Designing a minibinder for SpoVG

The chemical problem at this site on the putative septation protein SpoVG, from the Terrabacteria group, is to cover nonpolar strand residues while accommodating the acidic and basic side chains around them. Every structure and binding effect described here is predicted by computation, and none is measured.

Target sequence: MQITDVRVRKITKEGKMRAIVSITIDEEFVIHDIKVIEGDKGLFIAMPSKKAADGEYRDIAHPINSSTREKIQEIILEKYHNALLEPDEEE

Starting binder: SYPELLATYVSQANYKIRQLRSSRRVIERFRRAGRRITRGAERAIAAGDDRAMDRRLDQFDRLFDRLRRQIRSQ

This is the structural model for those sequences.
Amino acid sequence: MQITDVRVRKITKEGKMRAIVSITIDEEFVIHDIKVIEGDKGLFIAMPSKKAADGEYRDIAHPINSSTREKIQEIILEKYHNALLEPDEEE
Amino acid sequence: SYPELLATYVSQANYKIRQLRSSRRVIERFRRAGRRITRGAERAIAAGDDRAMDRRLDQFDRLFDRLRRQIRSQ
């Protein structure tokens, strides 16, 4: 499994939700609405999640092992930090 | 939005709880704590009470610390 694209959107510098991210897997599959959150101990990501009819929250998509979760997080956070350091190109 | 932020924090709590190798009783204690914070956050959102919402997010951060410590002890 290869992350072939990462798009960081809605970057904000205030509050806990800092960005919304989409990742593309193997140039074939996209996961939207991954969040970058500023927690007390630093940034973390959360997979898209929805409140189900029974009142419980469930991820719509998620990695099934911790090493995959950590790789996805590392890639996303690196892209997020790079986006913060580079000004937007204006034409 | 606060509803999206809440769902995000619940997602993180559930991820950490899935990493526990504790007894079922201990795991259920963490699940109940997470549900309690979640319901309080939902009430804060419905009331438009930003300070109460901020307190609930702080409660999640403390829960994450407790979960992190439990996971490290494994």

The binder lays helix 1 across the target's strands, with helices 2 and 3 adding contacts. Each step is compared with the working design, the best so far.

1. What does leucine in place of Ile71, in binder helix 3, do? Result: Predicted binding is essentially unchanged. Neither isomer makes steady contact with the target, and isoleucine stays.

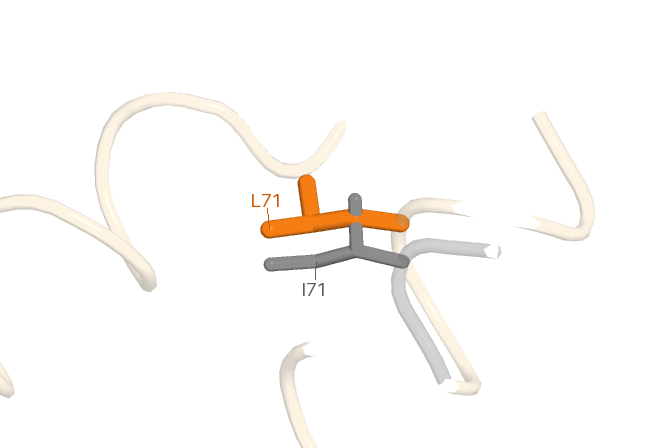
Leucine in place of Ile71, with no target residue near enough to draw; close-ups show old side chains in gray, new ones in orange and target residues in blue. Dashes in these pictures mark polar contacts in a single prediction; a bond that most other predictions lack is treated as absent in the text.

2. How does leucine in place of Gln12, in helix 1, fare? Result: The variant is less likely to bind, by the model. Glutamine rests against target Phe44 and hydrogen-bonds to Arg69. Leucine cannot make that bond, which may be why the variant has no reliable placement.

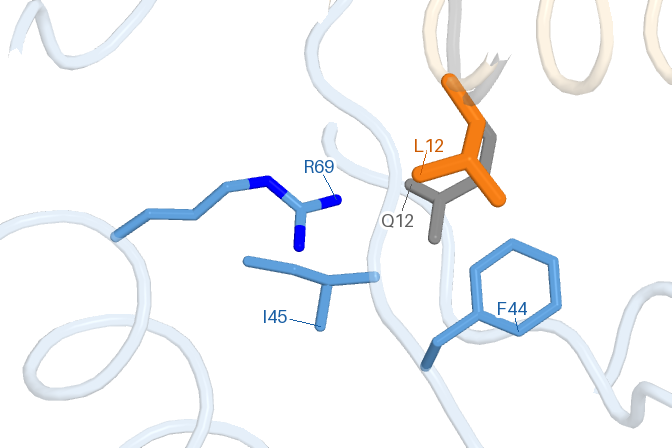
Leucine in place of Gln12, with target Phe44, Ile45 and Arg69.

3. What follows from glutamate in place of Asp61, in helix 3? Result: This is predicted to strengthen binding greatly and becomes the working design. Aspartate forms a salt bridge with target Lys16 and touches Asp40. Glutamate gives up the bridge, lies against Gly39 and Asp40, and hydrogen-bonds to the Asp40 backbone. Its extra methylene probably lets it fit this loop, despite the nearby like charge.

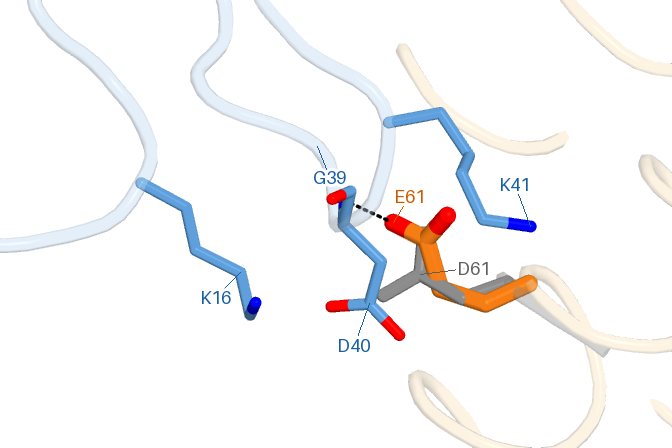
Glutamate in place of Asp61, with target Lys16, Gly39, Asp40 and Lys41.

4. What about alanine in place of Glu42, in helix 2? Result: It scores below the working design. Glutamate makes a salt bridge with target Lys51 and a hydrogen bond to Tyr57, and losing both likely explains the decline. Binder Arg39 also releases target Gly55 and Glu56.

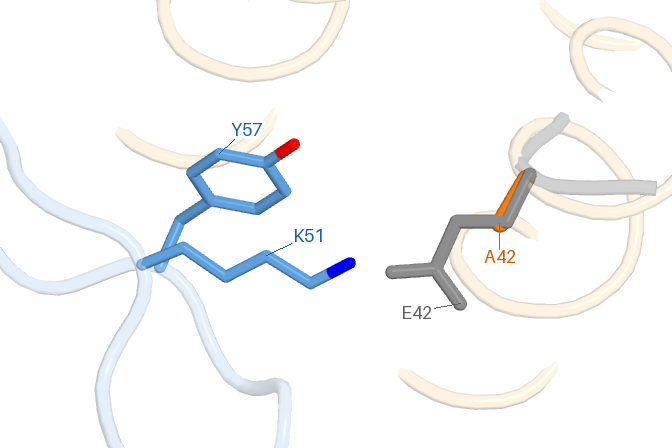
Alanine in place of Glu42, with target Lys51 and Tyr57.

5. How do isoleucine in place of Glu4 and lysine in place of Ser11 affect helix 1? Result: Together they are predicted to impair binding severely. Glu4 only grazes target Met17, while Ser11 hydrogen-bonds to Asp59. The variant cannot be positioned with confidence. Lysine may be too long here, but either substitution could be responsible.

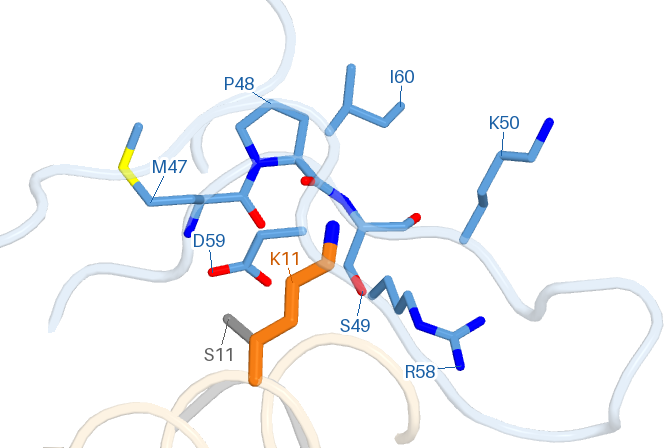
Lysine in place of Ser11, laid onto the earlier pose, with target residues including Met47, Ser49 and Asp59.

6. What happens with alanine in place of Arg18, in helix 1? Result: The variant scores level with the working design and is not kept. Arginine pairs with target Asp59 but also sits near the positive Arg69. Alanine removes both an attraction and a repulsion, which may cancel.

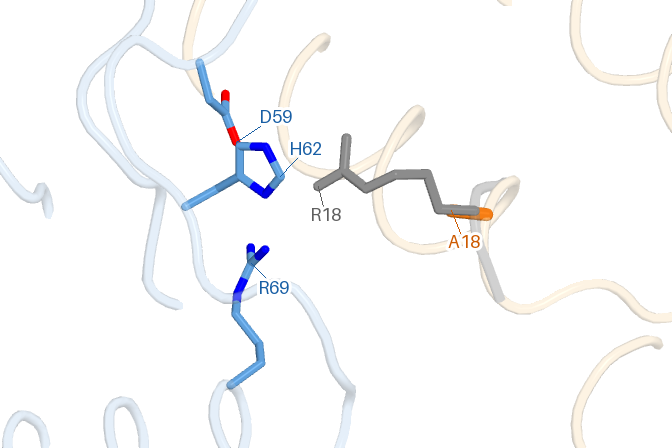
Alanine in place of Arg18, with target Asp59, His62 and Arg69.

7. What is the effect of proline in place of Ile27, in helix 2? Result: Binding becomes far less likely, by the model. Ile27 has no lasting target contact, yet the variant finds no dependable pose. Proline lacks the backbone NH that a helix uses for hydrogen bonding, so it probably disturbs the binder's fold.

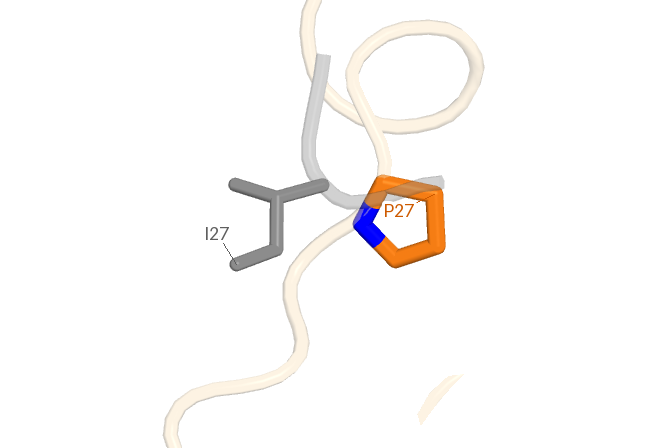
Proline in place of Ile27, laid onto the earlier pose, with no target residue near enough to draw.

8. How does tryptophan in place of Tyr9, in helix 1, compare? Result: It is predicted to weaken binding. Both rings meet target Lys16, Ile37 and Phe44, and tryptophan also reaches Gly39. The contacts alone do not explain the decline, though the larger ring may fit less comfortably.

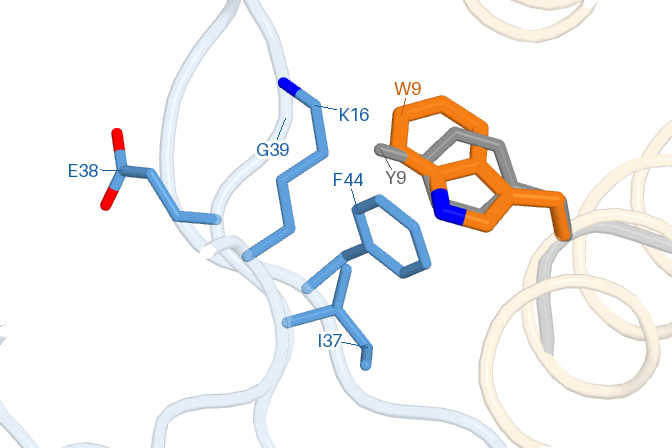
Tryptophan in place of Tyr9, with target Lys16, Ile37, Glu38, Gly39 and Phe44.

9. What does tryptophan in place of Glu42 do in helix 2? Result: The model rates this variant less likely to bind. The ring leans on target Lys51 and Tyr57 without glutamate's salt bridge or hydrogen bond, and binder Thr38 and Arg39 lose contacts. Alongside alanine, this suggests that polar pairing matters more here than bulk.

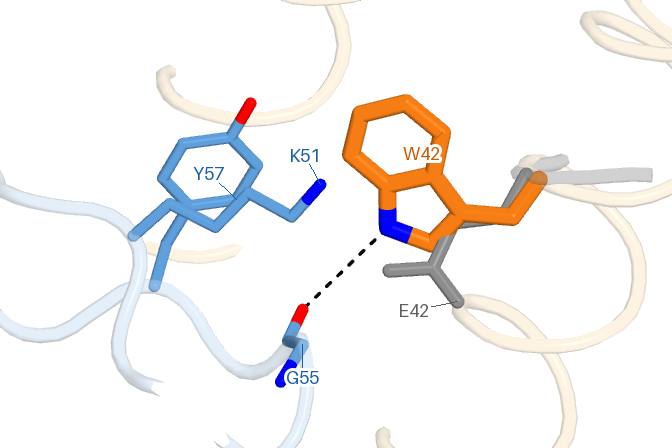
Tryptophan in place of Glu42, with target Lys51, Gly55 and Tyr57.

10. What comes of aspartate in place of Ser11, in helix 1? Result: The substitution is predicted to impair binding. Aspartate gains a salt bridge with target Arg69, a hydrogen bond to the Met47 backbone and contact with Ala46. However, it replaces serine's bond to Asp59 with a like-charge encounter, and binder Gln12 loses its bond to Arg69. These costs apparently outweigh the gains.

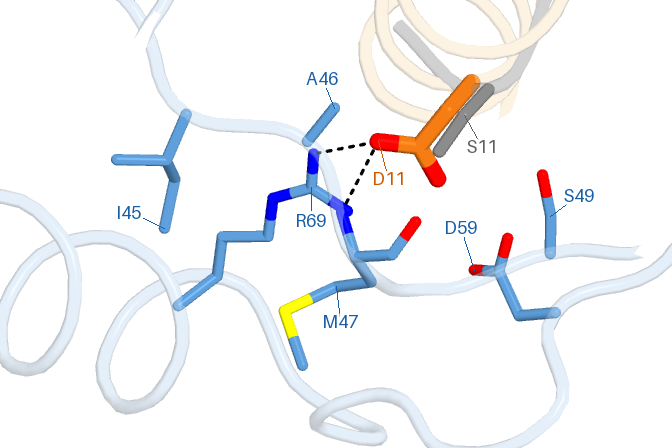
Aspartate in place of Ser11, with target residues including Ala46, Met47, Asp59 and Arg69.

11. How do glutamine in place of Arg35, in helix 2, and tryptophan in place of Arg68, in helix 3, fare? Result: The pair scores below the working design. Position 35 brushes target Glu56 either way. Tryptophan removes a like charge beside target Lys41 but also loses arginine's contact with it. Their separate effects are unknown.

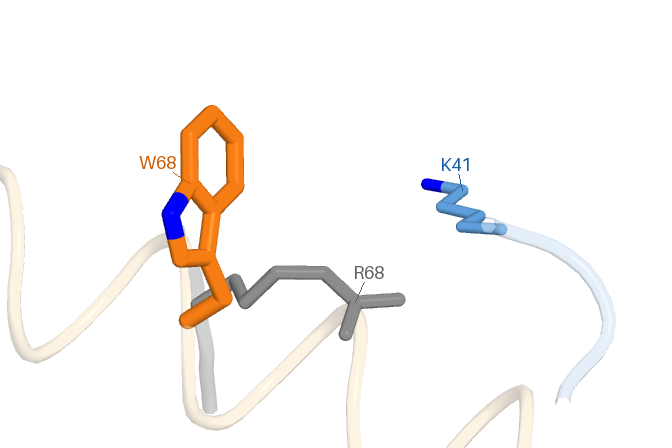
Tryptophan in place of Arg68, with target Lys41.

12. What happens with glutamine in place of Glu61, in helix 3? Result: Predicted binding weakens sharply. Glutamine keeps the contacts with target Gly39 and Asp40, including the backbone bond, and removes a repulsion, so local contacts do not explain the drop. Elsewhere, binder Tyr9 leaves target Phe44. With aspartate also scoring far below glutamate, both length and charge seem to matter.

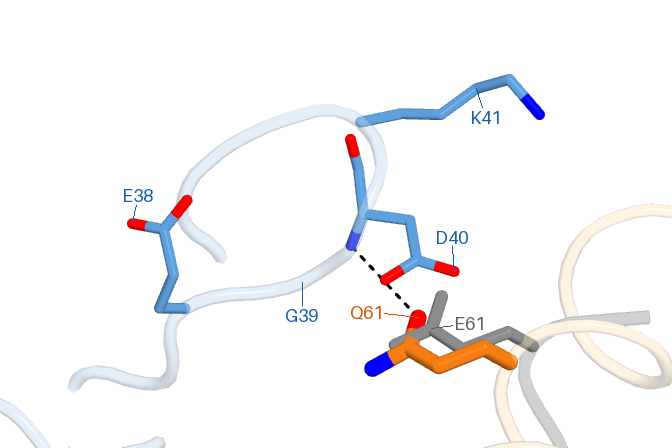
Glutamine in place of Glu61, with target Glu38, Gly39, Asp40 and Lys41.

13. What about alanine in place of Thr8, in helix 1? Result: This is predicted to improve binding and joins the working design. Threonine touches target Lys35, Ile37 and Ala46, whereas alanine touches only Ile37. Binder Arg39 also loses its salt bridge to target Glu56. The gain may instead come from alanine's preference for helices, or from an easier fit against the strands.

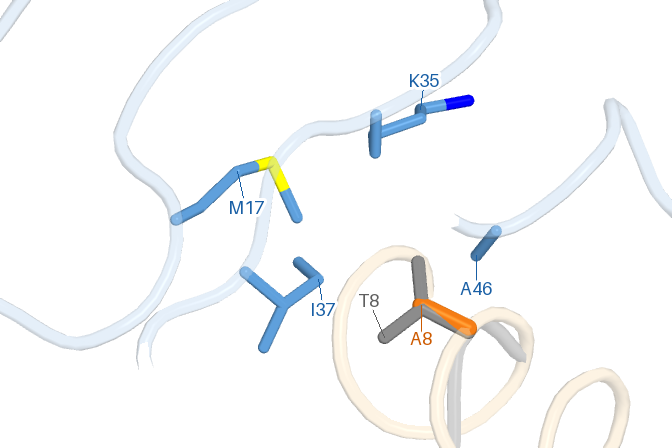
Alanine in place of Thr8, with target Met17, Lys35, Ile37 and Ala46.

14. What do alanine in place of Leu5, in helix 1, and isoleucine in place of Leu57, in helix 3, do? Result: The variant scores far below the working design. Leu5 covers target Lys16, Met17 and Ile37, but alanine merely skims Met17. Isoleucine loosens Leu57's contact with that lysine, and binder Tyr9 loses it too. Reduced packing is the likely cause, though neither substitution is tested alone.

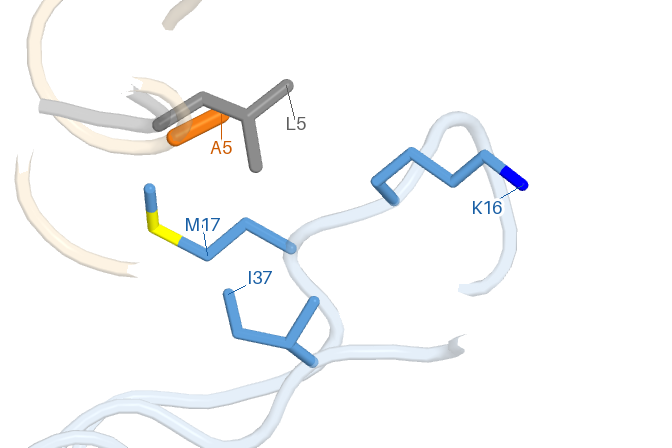
Alanine in place of Leu5, with target Lys16, Met17 and Ile37.

15. How do glycine in place of Leu5 and lysine in place of Ala8 affect helix 1? Result: By the model, binding is much less likely. Both original residues touch target Ile37, and the variant has no trustworthy pose. Glycine removes a nonpolar side chain and may loosen the helix, while lysine may crowd the strands. Either or both could be at fault.

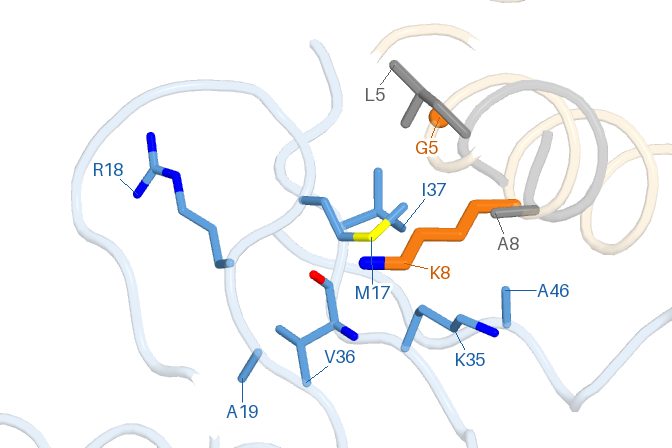
Glycine in place of Leu5 and lysine in place of Ala8, laid onto the earlier pose, with target residues including Met17, Lys35, Ile37 and Ala46.

16. What follows from leucine in place of Lys16 and glutamate in place of Gln19, both in binder helix 1? Result: The pair is predicted to strengthen binding and is kept. Glutamate turns a glancing contact with target Ser66 into a hydrogen bond, while binder position 16 makes no steady target contact either way. Binder Leu5 loses target Ile37, and binder Arg68 loses its like-charge contact with Lys41. The new bond may help, but neither substitution can be credited alone.

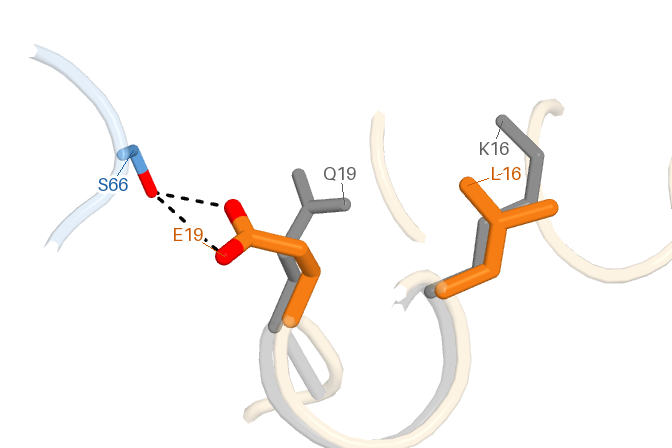
Leucine in place of binder Lys16 and glutamate in place of Gln19, with target Ser66.

The best design overall carries Ala8, Leu16, Glu19 and Glu61. It scores far above the starting binder, with a confidently predicted interface.

Final binder: SYPELLAAYVSQANYLIRELRSSRRVIERFRRAGRRITRGAERAIAAGDDRAMDRRLDQFERLFDRLRRQIRSQ

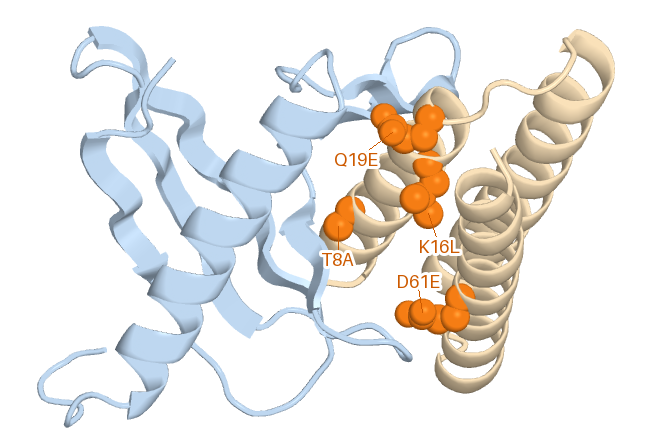
The final complex, with the target pale blue, the binder pale orange and side chains that differ from the start as orange spheres.

Against this target, the predictions favor a closely fitted helix 1: small alanine at binder position 8 against target Ile37, and tyrosine at 9 against Lys16, Ile37 and Phe44. Binder Leu5 and Leu57 appear useful around target Lys16, although that evidence comes from paired substitutions. Binder Leu6, Ala7, Val10 and Phe64 add untested packing on target Tyr57 and Phe44.

For polar contacts, the predictions favor binder Ser11 facing target Asp59, Gln12 facing Arg69, Glu42 facing Lys51 and Tyr57, and especially Glu61 at the Gly39–Asp40 loop. Binder Glu19, facing target Ser66, is favored in combination with Leu16. They argue against proline within helix 2, tryptophan at 9, an acid at 11, and giving up the polar groups at 12 or 42. At 61, they disfavor both a shorter acid and a neutral amide.